The target is a helix-turn-helix transcriptional regulator from Enterobacterales.

Target sequence: MNRTRIDKNIFSSREAEIFYWCSIGKTYPEIAIIFNISVSTVKFHMGNIVKKMGVNNAKHAISLGIELKLFSACQREKRILFYDKSIG

Starting minibinder sequence: PSEEEKAARRASMADKLAQIRAKLERLARQNGKDEAWVEANYQEMLLALDDFEGDGDEFMRLFNGPAQ

Here is the predicted structure of the unmutated complex.
């Protein structure tokens, strides 16, 4: 199995929160308002998520997160999932 | 990382952290935010730096660059 290990534990608590709101279609300014932080701070966190997941952009990160079921209706559980980077 | 490693990294990043704070202060003035907002955002970036896997130039690129 040629999977890159990706789980919720690679993300900080803040990263997981921002990633969730992005996954349901919130814009960076909307997320900035939700957390009362700057848009630059939101962009930083999303960029770090993209880096940690080994993908090329936020859209790919969100698509991969959905494919790997990293977003649940309940944010109370952390799961360990593997992603096969050889497929892309 | 240890508290000593965190402090050393923050010290090595002093110029970059000053640039981050300056940007947050500009954003605060532009958006009607106070110094408490600036401090909260700055502290969030310090915590992010403590756990960041990458060098200081990459850290600044993510903070200042366009969305990925």
């Amino acid at each position: 199995m040629n999977r890159t290990r990706i789980d919720k534990n690679i993300f900080s608590s803040r990263e997981a929160e921002i990633f969730y709101w992005c996954s349901i279609g919130k814009t960076y300014p909307e997320i900035a308002i939700i957390f009362n932080i700057s848009v630059s701070t939101v962009k930083f966190h999303m960029g770090n998520i993209v880096k940690k997941m080994g993908v090329n952009n936020a859209k790919h990160a969100i698509s991969l997160g959905i494919e790997l079921k990293l977003f649940s209706a309940c944010q109370r559980e952390k799961r360990i999932l593997f992603y096969d980077k050889s497929i892309g | 990382p240890s508290e000593e490693e965190k402090a050393a990294r923050r010290a090595s990043m002093a110029d970059k952290l000053a640039q981050i704070r300056a940007k947050l202060e500009r954003l605060a003035r532009q958006n009607g935010k106070d110094e408490a907002w600036v401090e909260a955002n700055y502290q969030e970036m310090l915590l992010a730096l403590d756990d960041f896997e990458g060098d200081g130039d990459e850290f600044m690129r993510l903070f200042n660059g366009p969305a990925q």

All structures and binding effects here are computed estimates that only experiments could confirm.

Suppose we can afford only variants that improve binding. Does changing the binder's lysine 23 to glutamine, asparagine 31 to valine and phenylalanine 63 to tyrosine qualify? It qualifies; predicted binding goes up. Tyr63 lies against the target's Ser40 and Phe44, as phenylalanine did, and its backbone gains a hydrogen bond to the target's Lys43. Gln23 gives up lysine's hydrogen bond to Ser40, and position 31 has no lasting contact before or after. No one change can take the credit, and all three enter the working design.

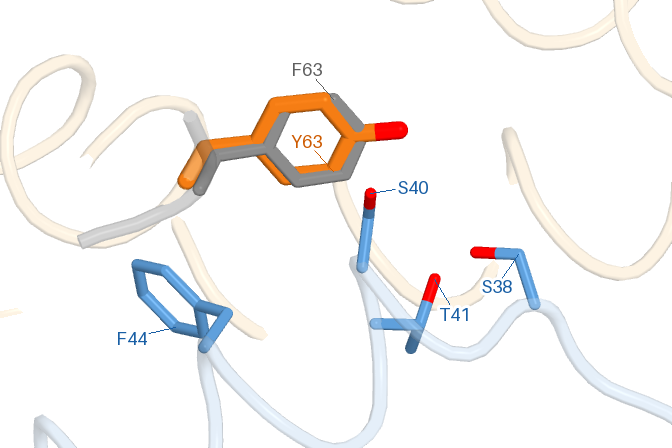
Phenylalanine 63 to tyrosine, with the old side chain gray, the new one orange, and the target's Ser38, Ser40, Thr41 and Phe44 blue. Here and below, any dashes link polar atoms that lie close in one sampled model; a bond that most other predictions lack is treated as absent in the text.

Does changing glutamate 44 to tyrosine, methionine 45 to valine and phenylalanine 59 to tyrosine strengthen or weaken the complex? It is predicted to weaken it greatly. In the working design, Glu44 forms a salt bridge with the target's Arg14 and a hydrogen bond with its His45, while Met45 and Phe59 rest against its Phe44. The variant cannot be placed reliably, but losing the charge and shortening the side chain at 45 could both hurt.

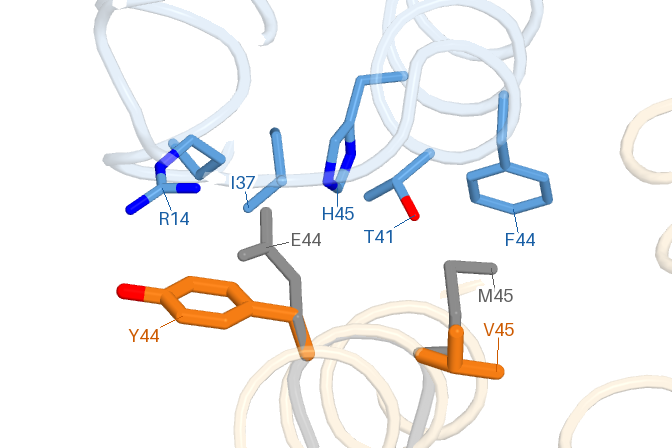
Glutamate 44 to tyrosine and methionine 45 to valine, overlaid on the earlier pose beside the target's Arg14, Phe44 and His45.

Evaluate glutamate 53 to serine: better binder, worse binder, or equivalent? A much worse binder in the prediction, with no dependable binding position. Glu53 sits in a loop and hydrogen-bonds to the target's Lys51 through its backbone. Serine could do the same, so that contact does not explain the drop, though a negative charge near the lysine may matter.

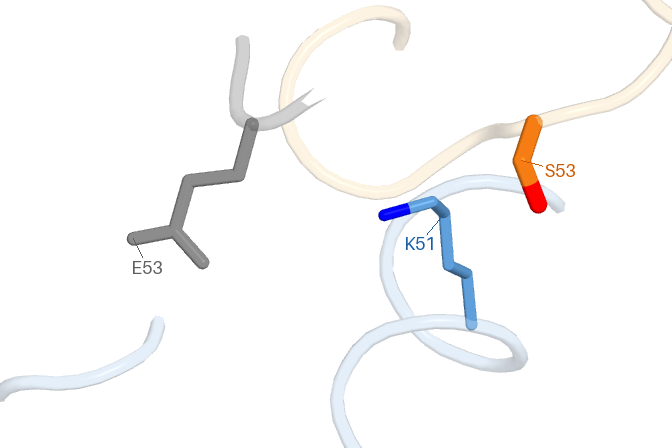
Glutamate 53 to serine, overlaid on the earlier pose beside the target's Lys51.

Is the effect of leucine 27 to phenylalanine on affinity positive, negative, or null? Strongly negative, as computed. Leu27, in the first helix, only grazes the target's Ser38, and Phe27 finds no stable contact. The binder's Trp37 also stops packing against the target's Asn36, and Tyr63 loses its backbone bond to the target's Lys43, suggesting that the bulky ring disturbs the wider fit.

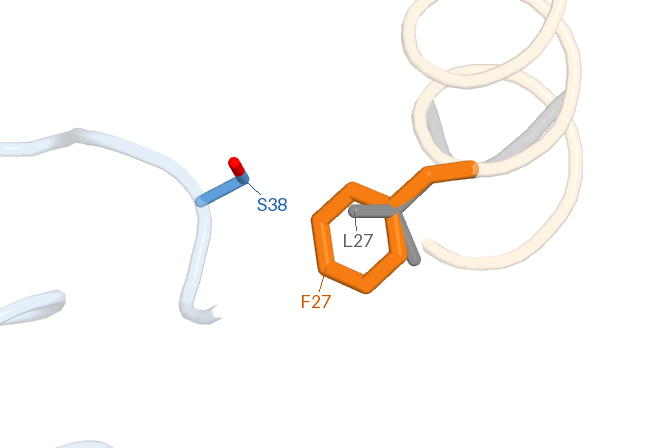
Leucine 27 to phenylalanine beside the target's Ser38.

If only improvements are worth paying for, do methionine 45 to phenylalanine, alanine 67 to leucine and glutamine 68 to asparagine together qualify? They don't; predicted binding falls sharply. Beforehand, Met45 touches the target's Thr41 and Phe44, while in the binder's tail Ala67 meets the target's Tyr28 and Lys43, and Gln68 its Asn57. Bulkier groups at 45 and 67 may not fit, but the variant's placement is too uncertain to tell.

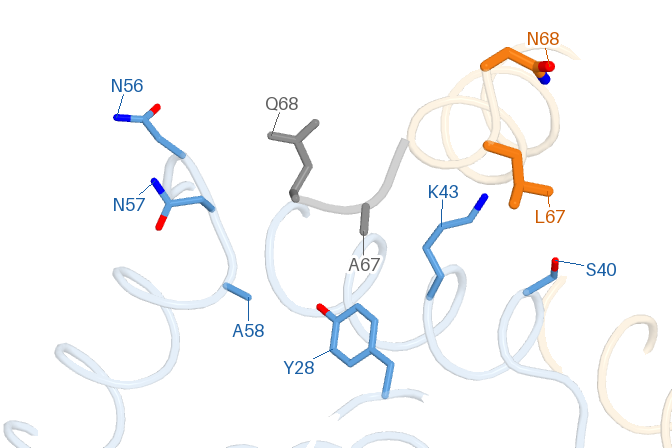
Alanine 67 to leucine and glutamine 68 to asparagine, overlaid on the earlier pose near the target's Tyr28, Lys43 and Asn57.

Does asparagine 41 to tyrosine strengthen or weaken the complex? It weakens the modelled complex severely. From the second helix, Asn41 packs against the target's Ile37 and hydrogen-bonds to its Thr41 and the backbone of its Ser38. No trustworthy arrangement emerges with tyrosine, whose large ring probably cannot fit where a compact amide makes these bonds.

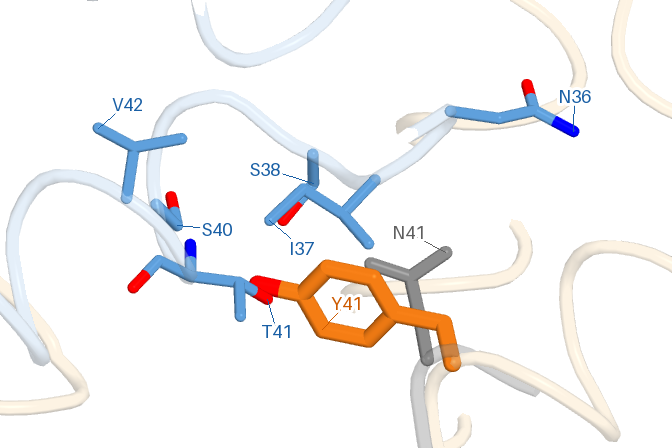
Asparagine 41 to tyrosine, overlaid on the earlier pose near the target's Ile37, Ser38 and Thr41.

Evaluate leucine 27 to threonine: better binder, worse binder, or equivalent? A better binder, by prediction. Thr27 loses leucine's faint touch on the target's Ser38 and makes no lasting contact itself, but the binder's Gln23, a helical turn away, gains a hydrogen bond to the target's Ser40. The smaller, polar residue may let its neighbour approach. Thr27 joins the working design.

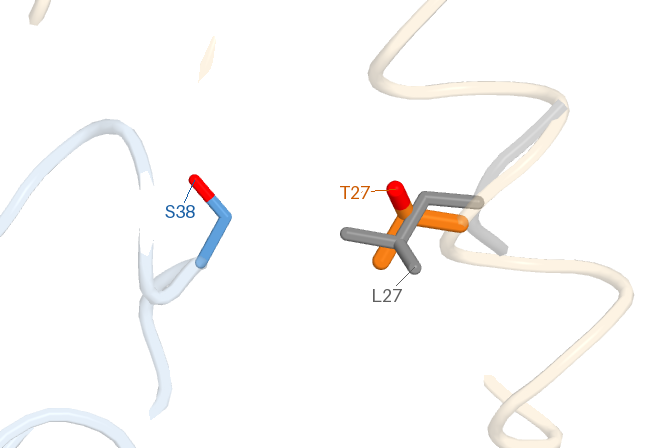
Leucine 27 to threonine beside the target's Ser38.

Is the joint effect of leucine 62 to alanine, alanine 67 to leucine and glutamine 68 to glutamate positive, negative, or null? Negative, with a large fall in predicted affinity. Leu62, in the third helix, covers the target's Phe44, Gly47 and Asn48, and Gln68 also meets Gly47 in the working design. Alanine would cover less, and Leu67 might crowd the target's Tyr28 and Lys43. Both ideas are tentative, since the new geometry is unreliable.

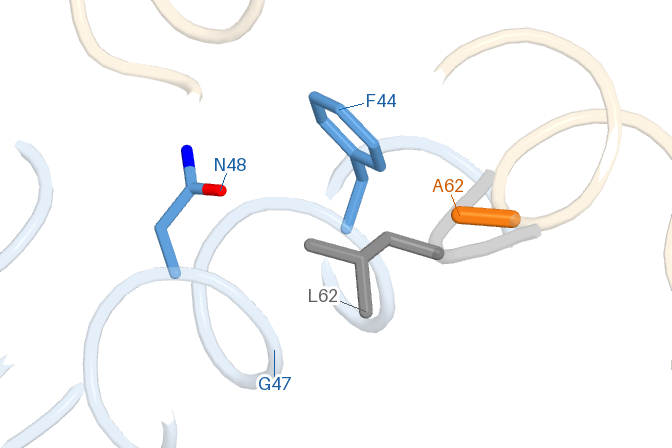
Leucine 62 to alanine beside the target's Phe44, Gly47 and Asn48.

With a budget for improvements only, does changing glutamine 23 to lysine, methionine 45 to glutamine and tyrosine 63 to phenylalanine qualify? It doesn't; computed binding drops steeply. The binder shifts, leaving these positions only skimming the target's Ser40, Thr41 and Phe44 patch. The hydrogen bonds from 23 and 63 disappear, and the binder's Phe52, Leu62 and Gln68 each lose some packing. Two changes restore starting residues, so polar Gln45 beside the aromatic Phe44 is a natural suspect, though it is not tested alone.

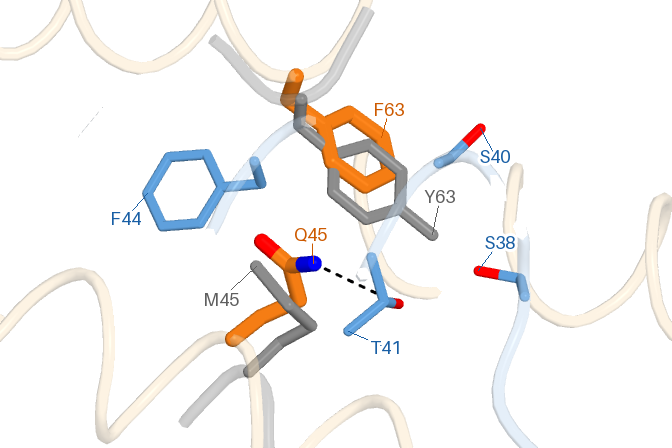
Tyrosine 63 to phenylalanine and methionine 45 to glutamine near the target's Ser40, Thr41 and Phe44.

Do lysine 16 to proline, threonine 27 to glutamate and tyrosine 63 to phenylalanine strengthen or weaken the complex? They are predicted to strengthen it. Where threonine had no stable partner, Glu27 hydrogen-bonds to the target's Ser38, Ser40 and Val39 backbone, while the binder's Gln23 lets go of Ser40. Phe63 keeps tyrosine's contacts, and position 16 still has no lasting contact. A carboxylate suits hydroxyl and backbone amide donors, making Glu27 a plausible but unproven source of the gain. All three changes carry forward.

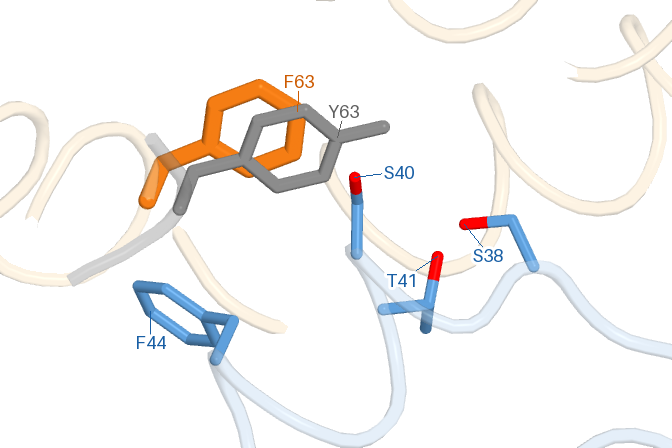
Tyrosine 63 to phenylalanine near the target's Ser40 and Phe44.

Evaluate glutamine 68 to methionine: better binder, worse binder, or equivalent? About equivalent in predicted binding. The binder's last residue trades contact with the target's Gly47 for packing against its Val50 and a hydrogen bond between its own backbone and that of the target's Ala58. The exchange seems to balance out, and the working design keeps Gln68.

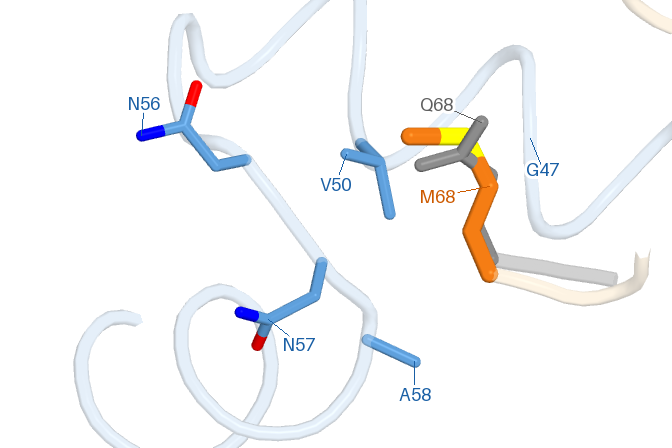
Glutamine 68 to methionine near the target's Gly47, Val50 and Ala58.

Is the effect of glutamate 27 to tyrosine, methionine 45 to histidine and glutamate 53 to arginine positive, negative, or null? The computed effect on affinity is heavily negative. The variant removes the carboxylate bonded to the target's Ser38 and Ser40, puts a polar ring where methionine met its Phe44, and reverses a charge near its Lys51. Any of these could contribute, and no credible bound structure is available to separate them.

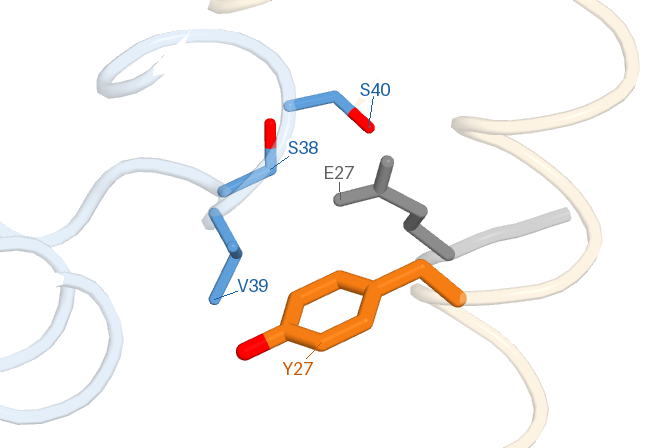
Glutamate 27 to tyrosine beside the target's Ser38, Val39 and Ser40.

If we fund only gains in binding, does changing leucine 24 to lysine, methionine 45 to glycine and glycine 65 to phenylalanine qualify? It doesn't; expected binding is far lower. Lys24 hydrogen-bonds to the target's Ser38, Ser40 and Thr41, a patch that leucine hardly reached, and other gains include a salt bridge from the binder's Glu58 to the target's Lys51. However, Gly45 loses methionine's packing against the target's Thr41 and Phe44, and Phe65 loses glycine's backbone bond to its Lys43. The binder's Phe52 also leaves Phe44. The new polar contacts apparently cannot repay such losses.

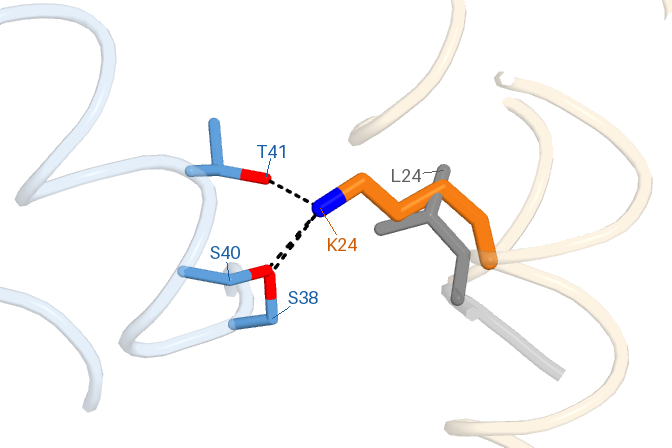
Leucine 24 to lysine beside the target's Ser38, Ser40 and Thr41.

Do leucine 24 to threonine, asparagine 41 to tryptophan and glutamine 68 to isoleucine strengthen or weaken the complex? They weaken it greatly in the prediction, leaving the binder's position unresolved. Leu24 only brushed the target and Gln68 rested against its Gly47, whereas Asn41 was hydrogen-bonded to its Ser38 backbone and Thr41. The result echoes Tyr41 and suggests that a large ring is unwelcome there, although the other changes may contribute.

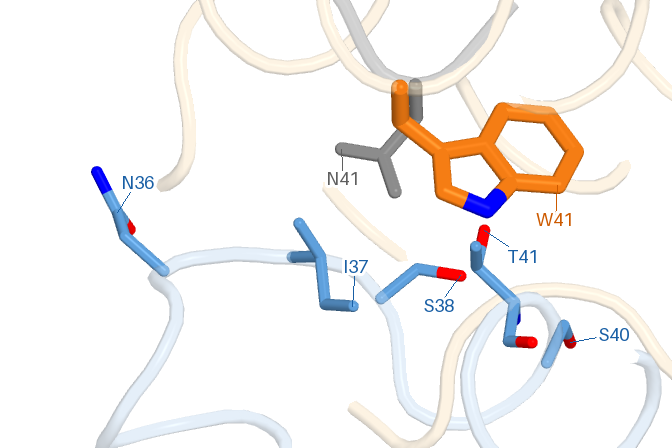
Asparagine 41 to tryptophan, overlaid on the earlier pose near the target's Ile37, Ser38 and Thr41.

Evaluate asparagine 41 to glutamine, phenylalanine 63 to aspartate and alanine 67 to glutamate: better binder, worse binder, or equivalent? A far worse binder, as modelled. Gln41 preserves asparagine's hydrogen bonds, but Asp63 loses hold of the target's Ser40, Lys43 and Phe44, and Glu67 merely grazes its Tyr28. The binder's Ile20 comes onto Phe44 as its Phe52 leaves, and its Asp51 ends up near the target's like-charged Glu15. Replacing nonpolar packing groups with charges is the likeliest cause.

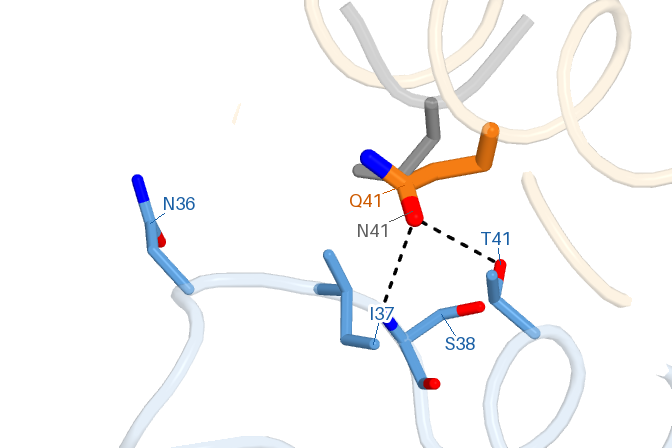
Asparagine 41 to glutamine near the target's Ile37, Ser38 and Thr41.

Is the effect of glutamate 27 to aspartate, glutamate 44 to tyrosine and glutamate 53 to arginine positive, negative, or null? Negative; predicted affinity falls a long way. The shorter Asp27 still bonds to the target's Ser38 and Ser40 but misses its Val39 backbone. Tyr44 keeps the packing but loses the salt bridge to the target's Arg14 and the hydrogen bond to its His45. Arg53 retains the backbone bond to the target's Lys51 while bringing a like charge nearby. Poorer charge matching and lost hydrogen bonds may share the blame.

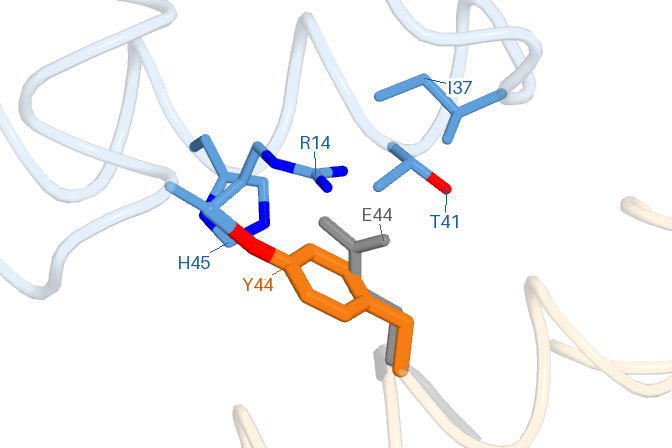
Glutamate 44 to tyrosine near the target's Arg14, Thr41 and His45.

The best design overall is predicted to bind far better than the start, and its interface is modelled with confidence. It carries lysine 16 to proline, lysine 23 to glutamine, leucine 27 to glutamate and asparagine 31 to valine, with position 63 back at phenylalanine.

Final sequence: PSEEEKAARRASMADPLAQIRAQLEREARQVGKDEAWVEANYQEMLLALDDFEGDGDEFMRLFNGPAQ

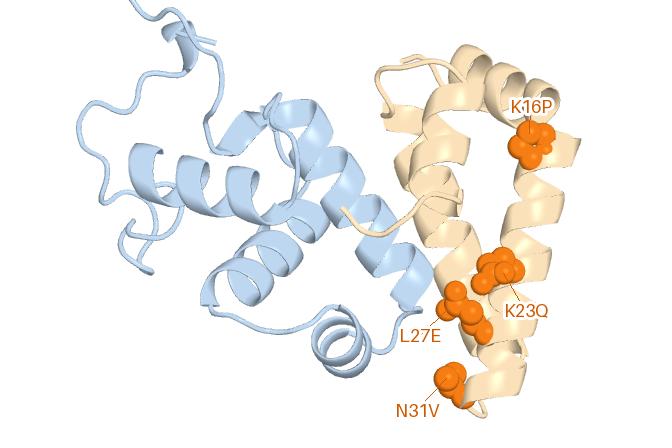
The whole final complex, with the target pale blue, the binder pale orange and side chains that differ from the start as orange spheres.

The predictions favor a binder that surrounds the target's Phe44 with nonpolar side chains: Met45, Ala48, Phe52, Phe59, Leu62, and phenylalanine or tyrosine at 63. Beside this cluster, they favor hydrogen bonds to the target's stretch from Asn36 to Thr41, supplied by Trp37, a compact amide at 41 and glutamate at 27. They also favor acidic residues near the target's positive charges, with Glu44 paired to its Arg14 and Glu53 near its Lys51. In the binder's tail, small Gly65 and Ala67 fit against the target's Lys43, while position 68 tolerates methionine.

The clearest things to avoid, each tested alone, are phenylalanine at 27, tyrosine at 41 and serine at 53. Combined changes also argue, less directly, against replacing Met45 or Glu44, shrinking Leu62, enlarging Ala67 or putting a charge at 63. Extra hydrogen bonds appear to help predicted binding only while the packing around the target's Phe44 stays intact.